# Designing a minibinder for a Photorhabdus zinc-finger domain-containing protein

The target was a zinc-finger domain-containing protein from Photorhabdus.

Target sequence: MLSCYQATRLMSQALDEKIVLSQHVQLMLHLRICDGCRNFRQQLADLRTITSAFARGENENQNKVT

Starting binder: SPKLTYLRQLKERTIEFRENVIRYHAEVQVPTFLMEIVALLRSIGMNEYADELMEIMAENEDRPLKAVNDFLNLLDEYIAEAEEEAAN

Predicted complex (target, then binder):
């Protein structure tokens, strides 16, 4: 079972490159039982969401918000 | 202003992150969180902000919560600048 340190490092590695299947499985198992790491993965996703919304807002800046 | 809205949202997400780091004793997450922000800032062309965040991280490698707090202070400066621009 991964530690929180190992899970965080794997999440960082996965941002830069593919991780092997065994590491992916270990990360998924850790996320099922660790609230802190699960919240963290969601927080990384939330950063992507607001940044994507900004990029879309730049394209729609002329006169429209949808 | 889209920039002001983004900076306020980024501040809110960073405050939430800080609270969860404290709640879960998860200081190990700080370098990954801040580096993702660096990458995202570069992806939208805000390279000056990304560079300043990288400096905060380099200065606080052994003080992860201080790095987060310094970044929040930096965001407050950027938000204030964006508010002045929107008011004019």
């Amino acid at each position: 079972m991964l530690s929180c340190y190992q899970a965080t490092r794997l999440m960082s590695q996965a941002l830069d490159e593919k991780i092997v299947l065994s590491q992916h499985v270990q990360l998924m198992l850790h996320l099922r039982i660790c609230d802190g790491c699960r919240n963290f993965r969601q927080q990384l996703a939330d950063l992507r969401t607001i940044t994507s919304a900004f990029a879309r807002g730049e394209n729609e800046n002329q006169n429209k918000v949808t | 202003s889209p920039k002001l809205t983004y900076l306020r949202q980024l501040k809110e997400r960073t405050i939430e992150f800080r609270e969860n780091v404290i709640r879960y004793h998860a200081e190990v997450q700080v370098p990954t969180f801040l580096m993702e922000i660096v990458a995202l800032l570069r992806s939208i062309g805000m390279n000056e902000y990304a560079d300043e965040l990288m400096e905060i991280m380099a200065e606080n490698e052994d003080r992860p919560l201080k790095a987060v707090n310094d970044f929040l202070n930096l965001l407050d400066e950027y938000i204030a600048e964006a508010e002045e621009e929107a008011a004019n």

All structures here were modeled, and every effect on binding is a prediction, not a measurement.

## 1. Candidate E36Q

Binder E36, on helix 2, touched target L44 and L47 and formed a salt bridge with R48. With E36Q in place, predicted binding was stronger than for the starting design, making this the baseline. Glutamine gave up the bridge but added target L15, suggesting that a neutral side chain suited this leucine-rich patch.

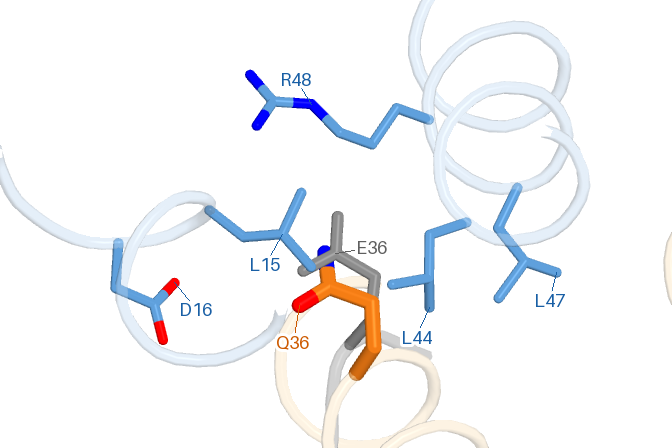
E36Q, with the old side chain gray, the new one orange, and target L15, L44, L47 and R48 blue. Only one of the repeated predictions is pictured each time, with dashes for its possible hydrogen bonds; the text goes by what most predictions agree on, which may be fewer bonds.

## 2. Candidate E16H, Q29V

Binder E16 made a backbone hydrogen bond to target Q43, while binder Q29 bonded to the target's G36 backbone and touched F40. For E16H with Q29V, predicted binding moved downward. Histidine only grazed Q43, and valine met target T8 and F40 without bonding to G36. Either lost bond could have mattered.

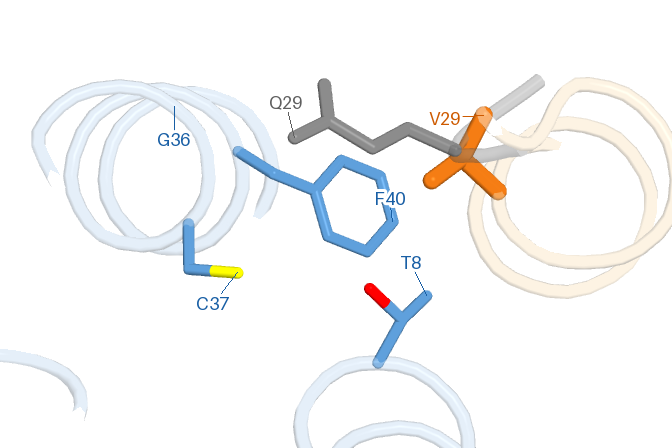
Q29V beside target T8, G36, C37 and F40.

## 3. Candidate Y6F, T32I

Binder Y6 lay against target I50, T51 and F54, hydrogen-bonding to T51; binder T32 touched target T8, S12 and F40. Y6F with T32I yielded a binder expected to grip less firmly than the baseline. Phenylalanine kept the packing but lacked the bonding hydroxyl, a plausible cost, while isoleucine traded target S12 for R9.

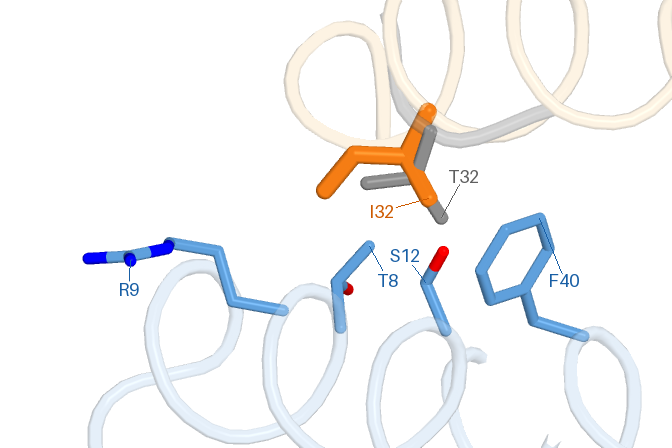
T32I beside target T8, R9, S12 and F40.

## 4. Candidate Q29H, T32W

Binder Q29 and T32, a turn apart on helix 2, shared target F40. With Q29H and T32W in place, modeled binding was weaker than the baseline's. Histidine hydrogen-bonded to target T8 instead of G36, tryptophan added target R9, and binder N20 lost its bond to target N39. The bulky rings may have disturbed the fit.

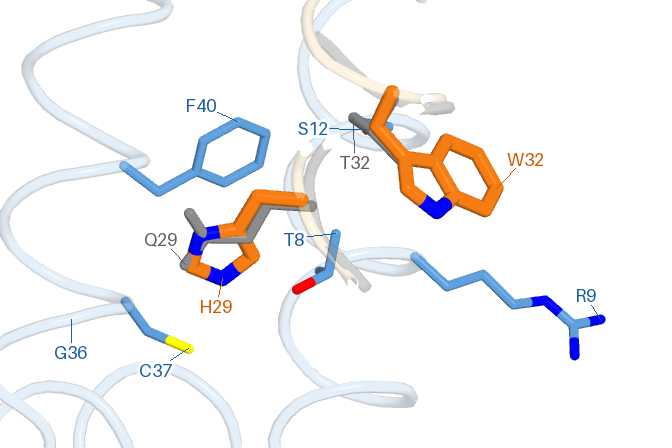
T32W and Q29H near target T8, R9, G36 and F40.

## 5. Candidate Y6H, L40F

Binder Y6 bonded to target T51, and binder L40 rested on target L47, R48 and T51. The computed direction for Y6H with L40F was downward. Histidine retained only target F54, phenylalanine met T51 and F54, and binder P2 and L10 lost their packing. The start of helix 1 had probably loosened.

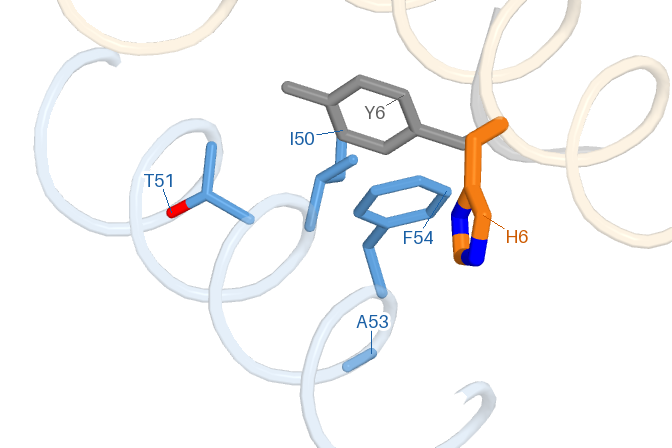
Y6H beside target I50, T51 and F54.

## 6. Candidate F17H, A39K

Binder F17, on helix 1, touched target F40 and Q43; binder A39, on helix 2, had no lasting partner. F17H with A39K yielded a binder predicted to grip more firmly, and it became the baseline. Histidine kept both contacts and hydrogen-bonded to Q43, while lysine formed a salt bridge with target D16. Either polar pairing could have helped.

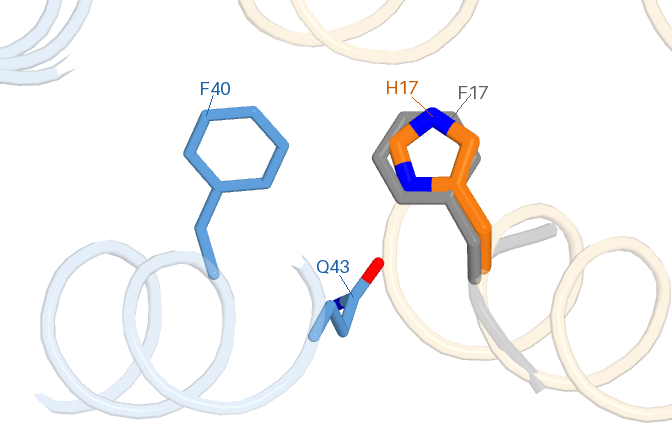
F17H beside target F40 and Q43.

## 7. Candidate F33A, K39Y

Binder F33 touched target F40 and L47, and binder K39 paired with target D16. With F33A and K39Y in place, predicted binding was about the same, so the baseline stayed. Alanine kept only F40, and tyrosine found no steady partner. New hydrogen bonds from binder E16 and N20 to target Q43 and G36, respectively, may have compensated.

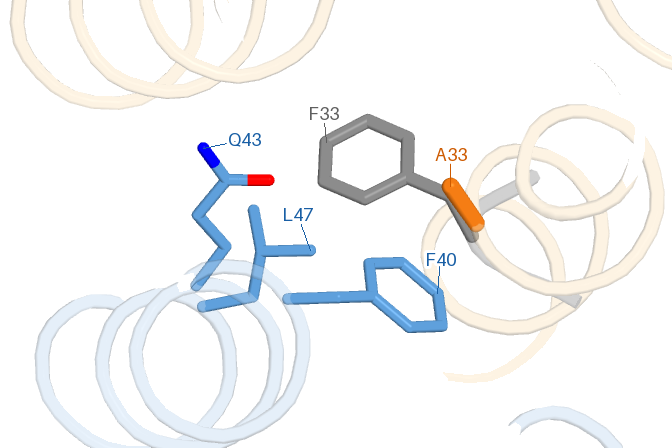
F33A beside target F40, Q43 and L47.

## 8. Candidate K3I, Y6S

Binder K3 only brushed target F54, whereas binder Y6 covered target I50, T51 and F54. For K3I with Y6S, modeled binding fell below the baseline. Both new residues touched only F54. Serine was probably too short to reproduce tyrosine's packing or its bond to T51.

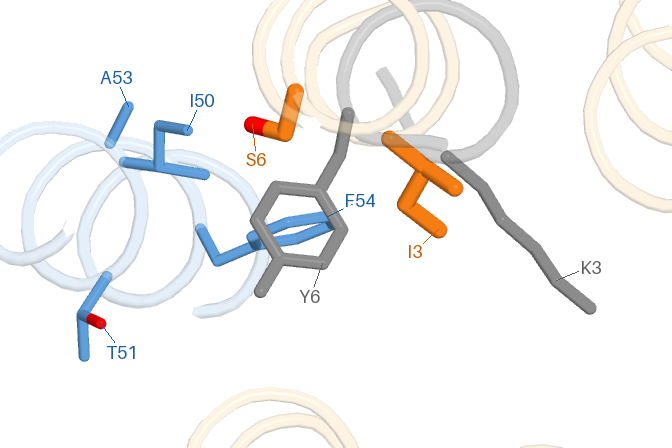
Y6S and K3I near target I50, T51 and F54.

## 9. Candidate E77R

Binder E77, on helix 4, made no persistent target contact. E77R yielded a binder expected to grip about as firmly as the baseline, and it was not kept. Arginine also stayed clear of the target, which likely explained why reversing the charge mattered little.

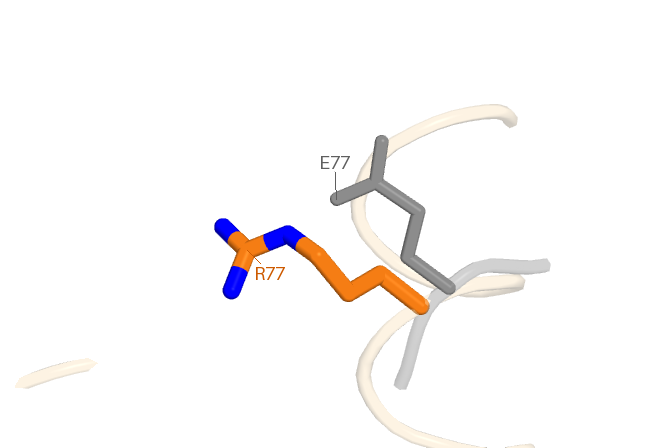
E77R, with no target residue near enough to draw.

## 10. Candidate P2E, Y49L

Binder P2 rested on target F54; binder Y49, on helix 3, had no steady target contact. With P2E and Y49L in place, computed binding was weaker than the baseline's. Glutamate touched target F54 and G57, and leucine remained off the interface. Binder R13, H17 and Y24 lost some packing, but the contacts did not reveal which replacement was responsible.

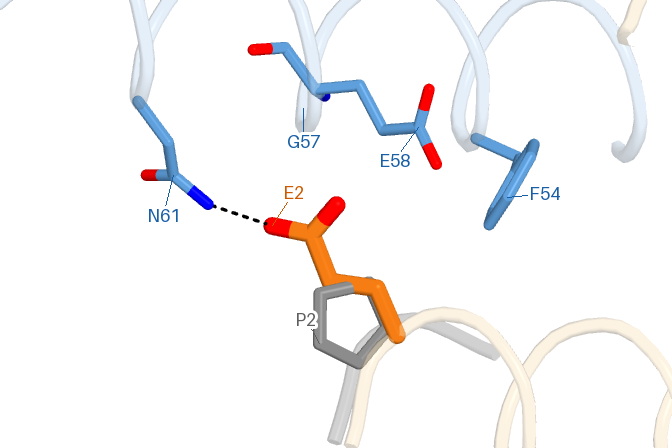
P2E beside target F54, G57, E58 and N61.

## 11. Candidate I37L, I44M

On helix 2, binder I37 touched target L47, and binder I44 touched target T51 and F54. Predicted binding went downward with I37L and I44M. Those contacts survived, and methionine added target A55. However, binder Y24 left target D35 and G36, and binder Q29 lost its G36 bond, suggesting that the altered shapes shifted the fit farther along.

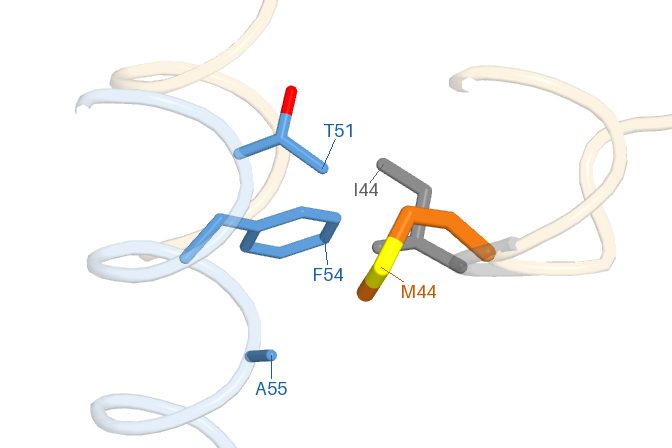
I44M beside target T51, F54 and A55.

## 12. Candidate E16A, D62Y

Binder E16 sat near the likewise negative target D46; binder D62, in a loop, had no stable target contact. E16A with D62Y yielded a binder modeled to grip more firmly, and both replacements entered the baseline. Alanine made a backbone hydrogen bond to target Q43, while tyrosine stayed off the interface. Relief of charge repulsion was a plausible cause, although neither replacement was tested alone.

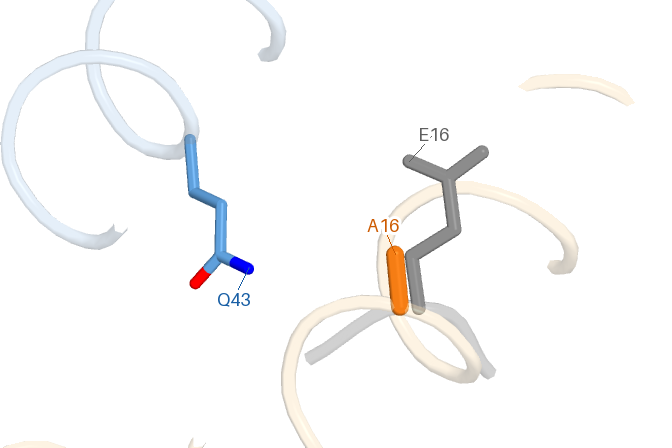
E16A beside target Q43.

## 13. Candidate Y6T, Q29T

Binder Y6 and Q29 hydrogen-bonded to target T51 and G36, respectively. With Y6T and Q29T in place, predicted binding was weaker than the baseline's. Binder T6 merely grazed target I50 and F54, and binder T29 kept only target F40. Though polar, threonine apparently lacked the reach for either bond.

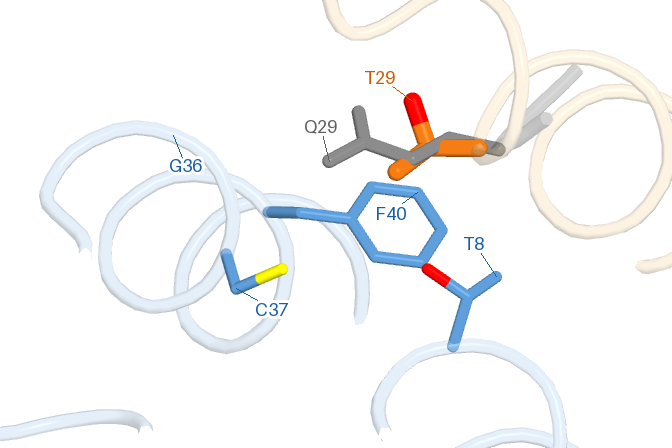
Q29T beside target T8, G36, C37 and F40.

## 14. Candidate R13V, Y24R

On helix 1, binder R13 lay against target D46, and binder Y24 against target D35 and G36. The modeled effect of R13V with Y24R on binding was downward. Valine added target L47 and arginine formed a salt bridge with D35, but binder T32 lost target S12 and L44. Those losses, or removing the positive charge near D46, may have outweighed the gains.

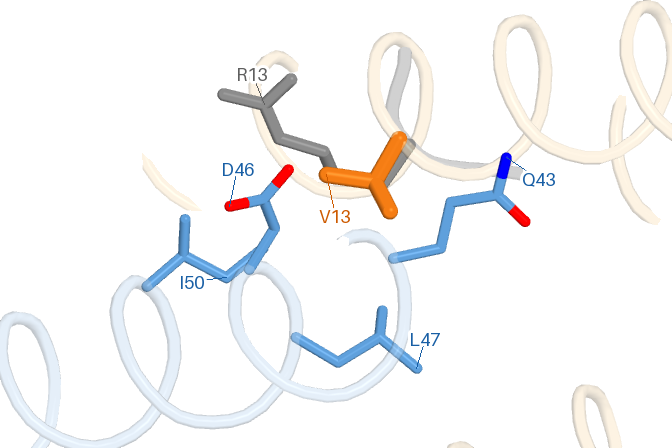
R13V beside target Q43, D46, L47 and I50.

## 15. Candidate Q9M, Q29L

Binder Q9 touched target I50, while binder Q29 engaged target G36 and F40. Q9M with Q29L yielded a binder predicted to hold less firmly than the baseline. Methionine kept I50 and leucine kept F40, but leucine's nonpolar side chain could not bond to G36, a likely contributor.

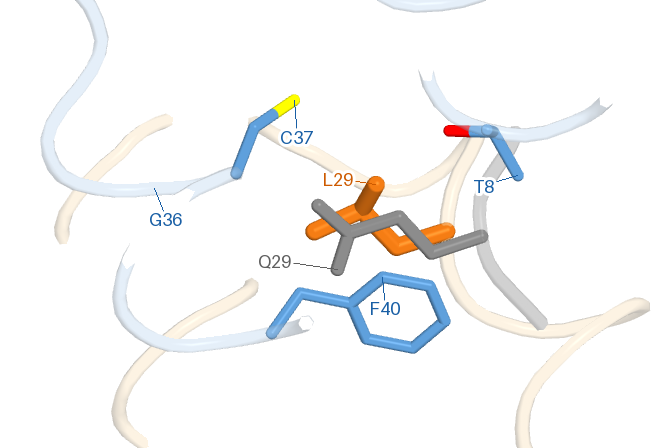
Q29L beside target T8, G36, C37 and F40.

## 16. Candidate T32V

Binder T32 touched target S12, F40 and L44. With T32V in place, computed binding was about the same, and the baseline was retained. The similarly sized valine kept S12 and F40, suggesting that threonine's hydroxyl was dispensable.

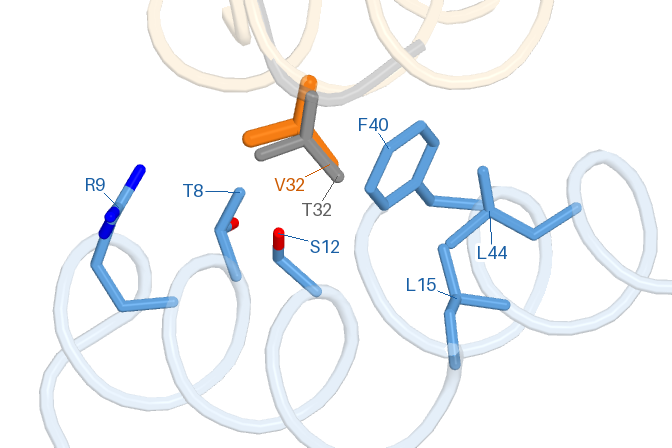
T32V beside target S12, F40 and L44.

## The final design and what the predictions favor

Candidate 12 was best overall, carrying E16A, F17H, E36Q, A39K and D62Y. It was predicted to bind far better than the starting design, with a confidently modeled interface.

Final binder: SPKLTYLRQLKERTIAHRENVIRYHAEVQVPTFLMQIVKLLRSIGMNEYADELMEIMAENEYRPLKAVNDFLNLLDEYIAEAEEEAAN

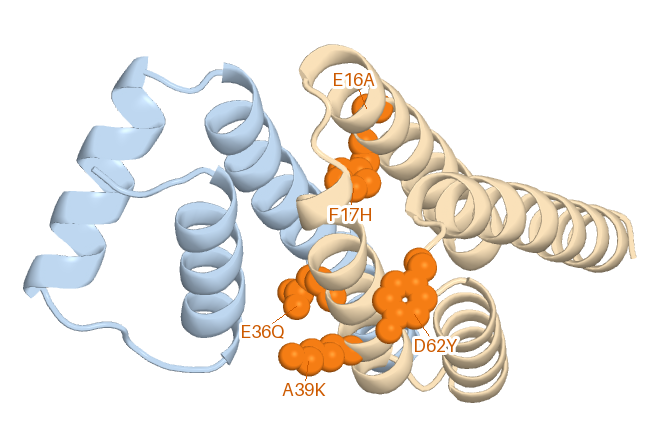
The final complex, with the target pale blue, the binder pale orange and the replaced side chains as orange spheres.

The predictions favor two binder helices covering the target's hydrophobic F40, L44, L47, I50 and F54, with nonpolar side chains at binder positions 10, 37, 40 and 44. They also favor binder Y6 and Q29, long enough to hydrogen-bond to target T51 and the G36 backbone. Every candidate replacing either fared worse, though each carried a second replacement.

Elsewhere on the binder, neutral glutamine at 36 was the only gain shown in isolation. Paired replacements support histidine at 17 facing target Q43, alanine at 16 near target D46, and lysine at 39 facing target D16, although K39 and F33 could be replaced together at no clear cost. Position 32 suits a compact threonine or valine.

The predictions argue against acidic side chains at binder positions 16 and 36, extra bulk at 32 or 40, and replacements that add packing at the expense of the hydrogen bonds from 6 and 29.